# Side-chain changes in a minibinder against an oxidoreductase

Target oxidoreductase: MPNKTGPNKTAETQTEAAEQTPVHVDHLIANGELAAENAWCVSYDEDTLPEQRPAFVPLSLWQANQDDDELAPLLTSDTELTAELAKQLGSSAAVAIDFPAFTDGRGYSIARLLRERHDYRGEVRAVGDVLVDQLDYMRRCGFNAMALRDDQHPDDALRALSFISVRYQPDVEERQALFERRLGTRD

Starting binder: MRIEDFFDANGFNRDDIINLYQQIEDLEDEIEKLPDEGDHEELREAFERLRELYRALYALIDHQ

Predicted complex (target, then binder):
């Protein structure tokens, strides 16, 4: 007769636990290279700071805890990037943008605004549903760090980022030179 | 390694690879022109096409 005040139905409990458990992925592509390790976890818990450091945390928690320099803001894809928010973000060395699905296009706009409108110079990191297929476009939008979903192979990611734009040149000789330079020659 | 040497050493037709990468860049240009407000079907379709182009590119490279 032990269970007279049993917990909530399993679904609600599992949902709360999943959202309160920081996420860590092993493979980070940073500035076009596979990082030796990914030190950061990502917490989606809007109410409680994680114990782990360093951590990306929901924007409201970051705003309330800016004296902890091992915390950085996690932006959801529906974040409205106002000039006031962008100014606040300038005090952080890194910003993570969450991709809830690889087909959600809103995170790319946030990154473009940070780089192009607000001149943000820190790390802009893609987290969440991040596939190798998105990486070149993420780089075009201003992401310089990509935390790969666990089932993505880092060698494929590096390959995707090694290709050269074939349209960038005004003439054939310049296209050939930039094509060769992007991949680096041993000469 | 020069890109031309890589493709030649692996037996890829250079024009096939460049053509696929051109299609990827063209699609990325189209994605950039789409509305950037919220998730909608045209954006979803464009990203799904982009995924298919990258899969085709990798299959060509891996095929040797």

Every structure here is computed, and every binding outcome is a prediction drawn from a modelled interface, not a measurement.

## Trial 1

With binder phenylalanine 47 changed to isoleucine, tyrosine 58 to aspartate and isoleucine 61 to valine, the modelled complex seemed far more loosely bound. Phe47 had rested against target Tyr108 and Tyr58 against target Arg159, while Ile61 only grazed the target. The variant could not be placed reliably. Losing two aromatic rings may have mattered, but the starting design remained the template for further changes.

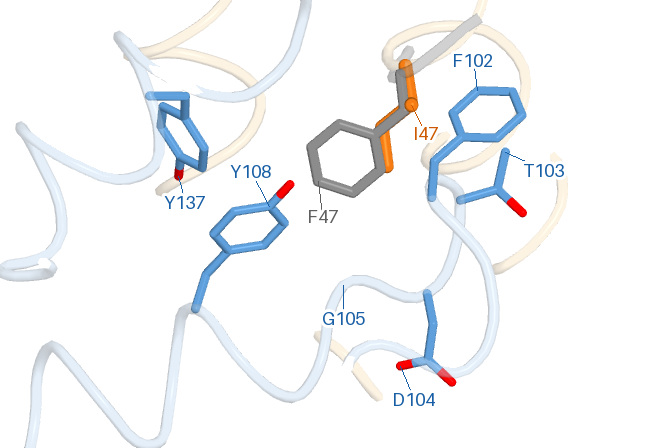
Phenylalanine 47 to isoleucine, overlaid on the earlier pose near target Phe102, Thr103 and Tyr108, with the old side chain gray, the new one orange and target residues blue. Here and below, any dashes link polar atoms that lie close in one sampled model; only those that persist from model to model count as bonds in the text.

## Trial 2

Introduced into the template, isoleucine 18 to valine and tyrosine 58 to phenylalanine produced a large predicted gain in binding. Val18 made no lasting contact. Phe58 kept target Arg159 and added Val132, Asp156 and Ala160. Without its hydroxyl, the ring probably settled better against these side chains, although neither change was tested alone. This became the template.

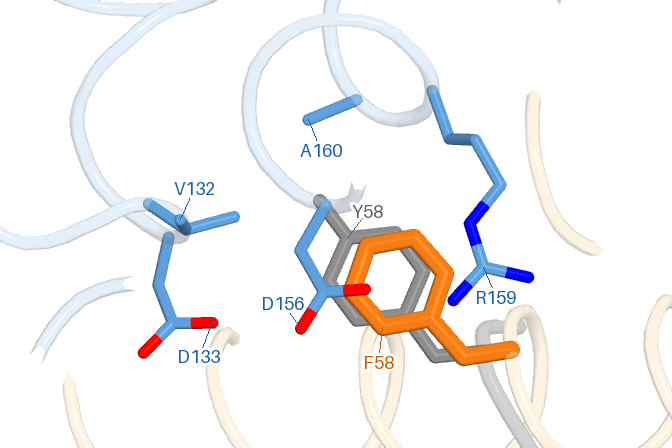
Tyrosine 58 to phenylalanine, with target Val132, Asp156, Arg159 and Ala160.

## Trial 3

The thing to know about glutamate 28 to tyrosine is that it greatly weakened the predicted interaction. Glu28 had sat near the like charge of target Asp136, but it also formed a salt bridge with target Arg140 and a hydrogen bond to the backbone of Tyr137. No dependable pose emerged, so this template apparently could not absorb the swap alone. It was discarded.

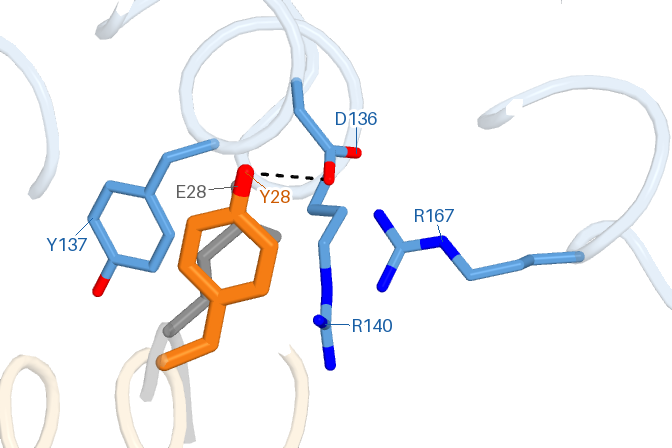
Glutamate 28 to tyrosine, with target Asp136, Tyr137 and Arg140.

## Trial 4

Judged against the template, phenylalanine 7 to tyrosine, phenylalanine 12 to glutamine and phenylalanine 47 to methionine conferred essentially no change in predicted binding. Neither Tyr7 nor Gln12 engaged the target. In a shifted pose, Met47 kept target Phe102 and Tyr108 and added Thr103, suggesting that a long, flexible hydrophobic chain could stand in for the ring. The template stayed.

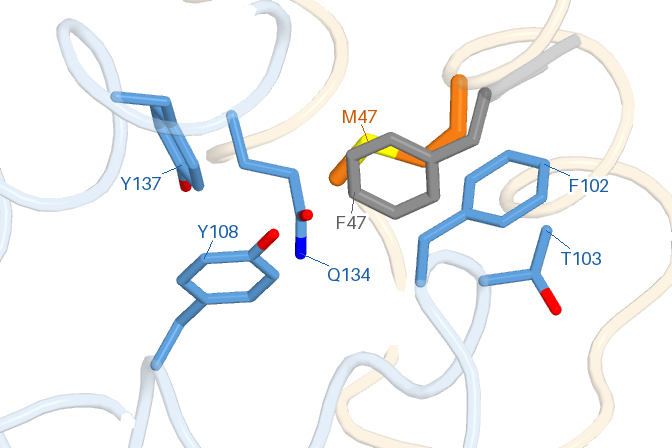
Phenylalanine 47 to methionine, with target Phe102, Thr103 and Tyr108.

## Trial 5

The variant with glutamate 37 to arginine, leucine 50 to phenylalanine and arginine 51 to lysine showed a large predicted affinity loss. Glu37 and Leu50 had been marginal contacts, whereas Arg51 had lain against target Phe102 and formed a salt bridge with Asp133. Lysine keeps the charge but lacks arginine's flat, hydrogen-bonding tip. With no reliable pose, the cause stayed uncertain, and all three were dropped.

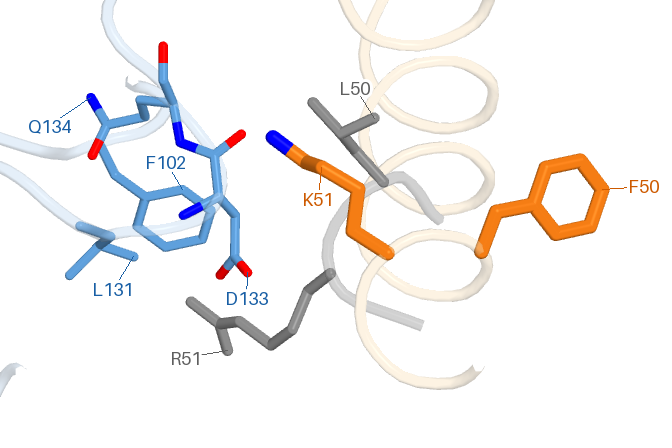
Leucine 50 to phenylalanine and arginine 51 to lysine, overlaid on the earlier pose near target Phe102 and Asp133.

## Trial 6

With phenylalanine 47 changed to valine, the modelled complex seemed much more loosely bound. The ring had touched target Phe102 and Tyr108, and the variant found no convincing pose. Short, branched valine probably lacked the reach of phenylalanine or methionine, and it suits a helix less well. Phe47 stayed.

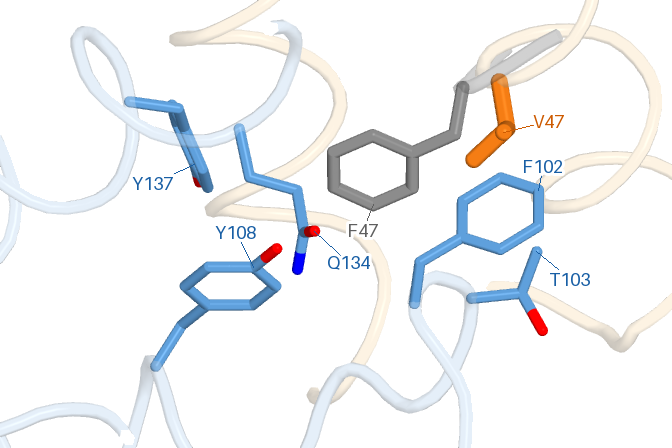
Phenylalanine 47 to valine, overlaid on the earlier pose near target Phe102 and Tyr108.

## Trial 7

Made together, glutamate 28 to tyrosine, proline 35 to leucine and glutamate 48 to leucine produced a predicted gain in binding. The pose shifted. Tyr28 hydrogen-bonded to target Asp136, replacing a charge repulsion, and lay against Tyr137 and Arg140. Positions 35 and 48 had made no lasting contact, but Leu35 now met target Gly105, Tyr108 and Tyr137, and Leu48 met Phe102 and Thr103.

The added hydrophobic contact may have outweighed the salt bridges to target Arg140 lost by binder positions 28, 29 and 32. Since Tyr28 alone had fared badly, it appeared to need one or both leucines. All three entered the template.

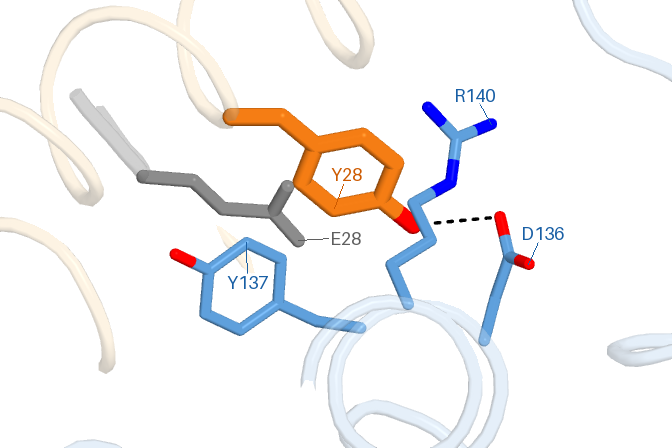
Glutamate 28 to tyrosine, with target Asp136, Tyr137 and Arg140.

## Trial 8

Changing methionine 1 to asparagine, isoleucine 3 to tyrosine and isoleucine 31 to valine greatly weakened the predicted interaction. Position 1 lost a faint contact with target Ile164, and position 3 left target Phe163, while Val31 still touched target Tyr137. The binder moved, and its Tyr28 lost the hydrogen bond to target Asp136. Reduced hydrophobic contact may have unsettled the pose. None was kept.

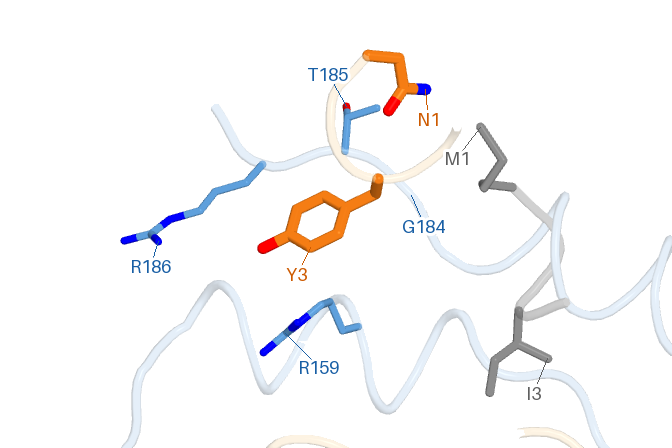
Isoleucine 3 to tyrosine and methionine 1 to asparagine, with the old binder overlaid on the new pose near target Arg159 and Arg186.

## Trial 9

Judged against the template, phenylalanine 47 to alanine conferred sharply diminished predicted binding. Ala47 touched target Phe102 and Thr103 but no longer reached Tyr108. As with valine, the side chain was probably too small to fill the site, and it was rejected.

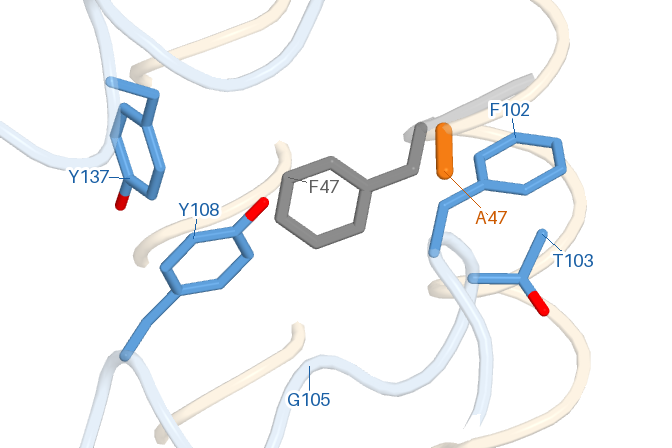
Phenylalanine 47 to alanine, with target Phe102, Thr103 and Tyr108.

## Trial 10

The variant with isoleucine 31 to serine and leucine 48 to isoleucine showed a large predicted affinity loss. Ile48 kept target Phe102 and Thr103, and Ser31 still touched target Tyr137, adding a backbone hydrogen bond. However, the pose shifted, separating binder Tyr28 from its hydrogen bond with target Asp136 and binder Leu35 from target Gly105. That hydrogen bond had also vanished with Val31, hinting that isoleucine's bulk supported it. The template stayed.

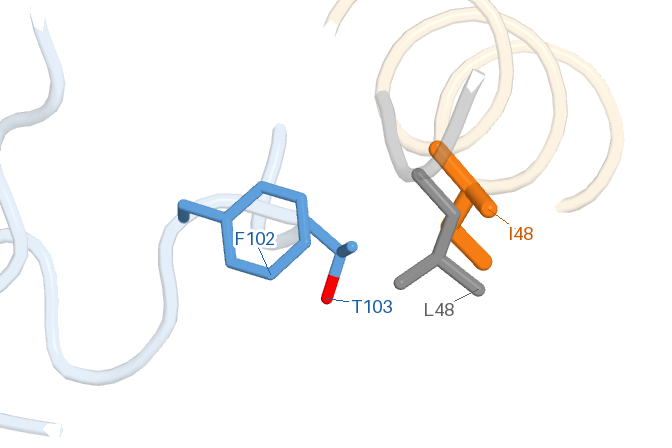
Leucine 48 to isoleucine, with target Phe102 and Thr103.

## Trial 11

With tyrosine 21 changed to valine, the modelled complex seemed more tightly bound. Tyr21 had leaned on target Phe163 and Ser165, whereas Val21 met Arg167. The smaller side chain may have relieved crowding, although the contacts alone did not explain the gain. Val21 joined the template.

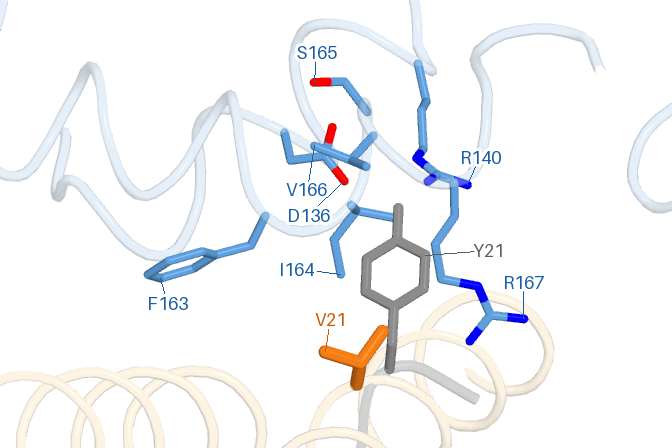
Tyrosine 21 to valine, with target Phe163, Ser165 and Arg167.

## Trial 12

Introduced into the template, glutamate 25 to histidine produced a predicted loss in binding. Glu25 had formed a salt bridge with target Arg167. His25 only rested against that arginine and hydrogen-bonded to the backbone of target Ile164, while binder Phe58 lost target Phe163. A mostly neutral ring seemed a poor substitute for the negative charge, so Glu25 stayed.

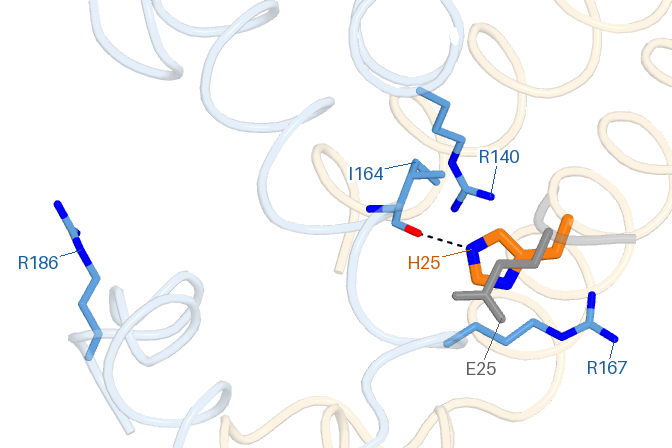
Glutamate 25 to histidine, with target Ile164 and Arg167.

## Trial 13

The thing to know about histidine 40 to methionine is that it left the predicted interaction about the same. Both side chains lay against target Arg106, so this contact apparently did not require histidine's ring. The template kept His40.

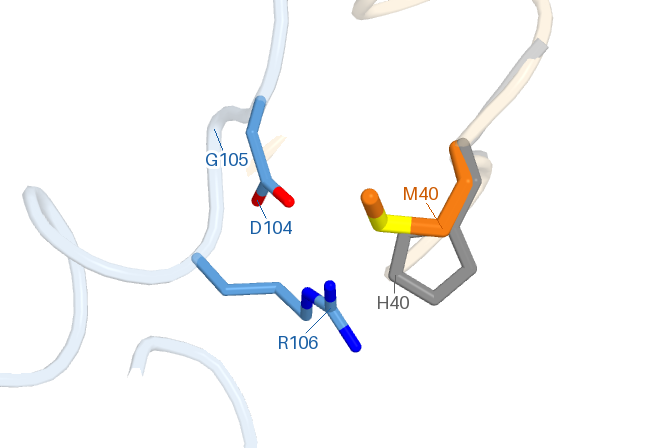
Histidine 40 to methionine, with target Asp104, Gly105 and Arg106.

## Trial 14

Judged against the template, leucine 43 to phenylalanine, leucine 48 to methionine and aspartate 62 to isoleucine conferred greatly diminished predicted binding. Leu43 had only brushed the target, whereas Phe43 met target Thr103, Asp104, Gly105 and Tyr108. But Met48 lost target Thr103, Ile62 gave up the salt bridge to target Arg159, and the pose shifted. The wider contact evidently did not compensate, and all three were discarded.

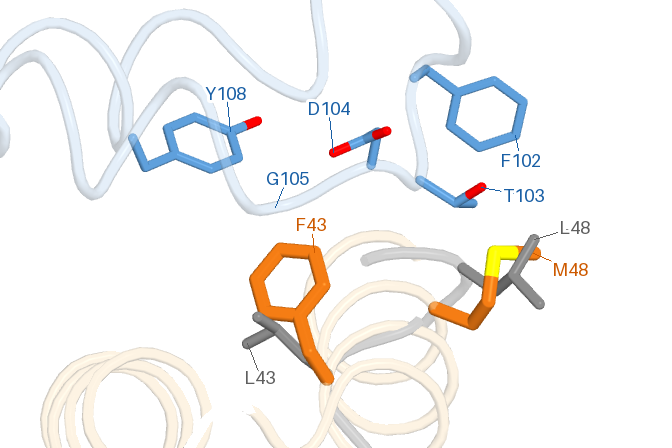
Leucine 43 to phenylalanine and leucine 48 to methionine, with target Phe102, Thr103 and Tyr108.

## Trial 15

The variant with glutamine 22 to glutamate, tyrosine 28 to glutamate and glutamate 32 to tyrosine showed a large predicted affinity loss. Glu22 made no lasting contact, and Glu28 traded the hydrogen bond with target Asp136 for a charge repulsion. In a shifted pose, Tyr32 hydrogen-bonded to target Arg112 and Glu116 but gave up the salt bridge with Arg112. The poorer charge matching plausibly outweighed the new contacts. The template stayed.

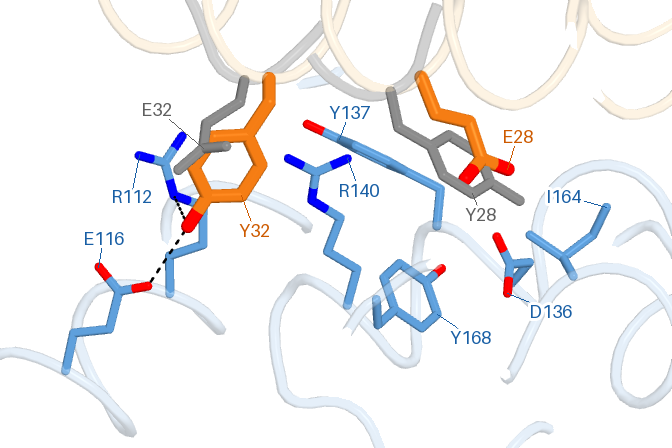
Tyrosine 28 to glutamate and glutamate 32 to tyrosine, with target Arg112, Glu116, Asp136 and Tyr137.

## What the target wants

The best design came from trial 11 and carried Val18, Val21, Tyr28, Leu35, Leu48 and Phe58. Its modelled interface was confident, and it was predicted to bind far better than the start.

Final binder: MRIEDFFDANGFNRDDIVNLVQQIEDLYDEIEKLLDEGDHEELREAFLRLRELYRALFALIDHQ

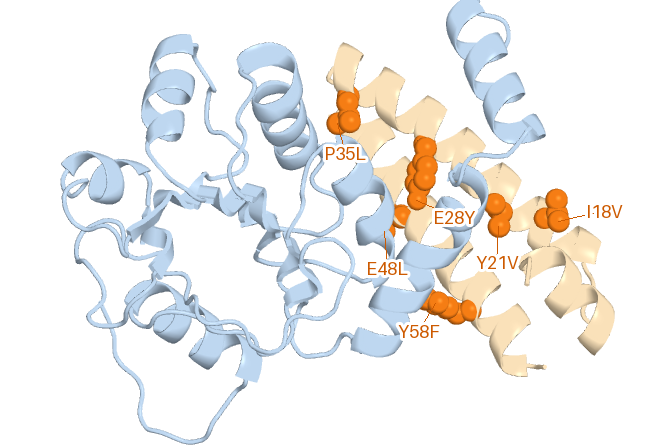
The whole final complex, with the target pale blue, the binder pale orange and side chains that differ from the start as orange spheres.

The predictions favored hydrophobic coverage from the binder's second and third helices. Target Phe102, Thr103, Tyr108 and Tyr137 were covered by binder Ile31, Leu35, Phe47 and Leu48, and position 47 appeared to need a large side chain. The target helix bearing Arg159, Ala160 and Phe163 accepted binder Tyr54, Leu57, Phe58 and Ile61. Valine was preferred to tyrosine at position 21, while position 40 was tolerant.

Complementary charges surrounded this packing: binder Glu25 with target Arg167, Glu32 and Asp36 with Arg112, Asp62 with Arg159, and binder Arg51 with target Asp133. Binder Tyr28 suited target Asp136, but helped only as part of the set with Leu35 and Leu48.

The predictions argued against shrinking Phe47 or replacing Glu25 with histidine. Less certainly, because these changes came in groups, they also argued against trimming Ile31, replacing Leu48, or disturbing the salt bridges at binder positions 32, 51 and 62.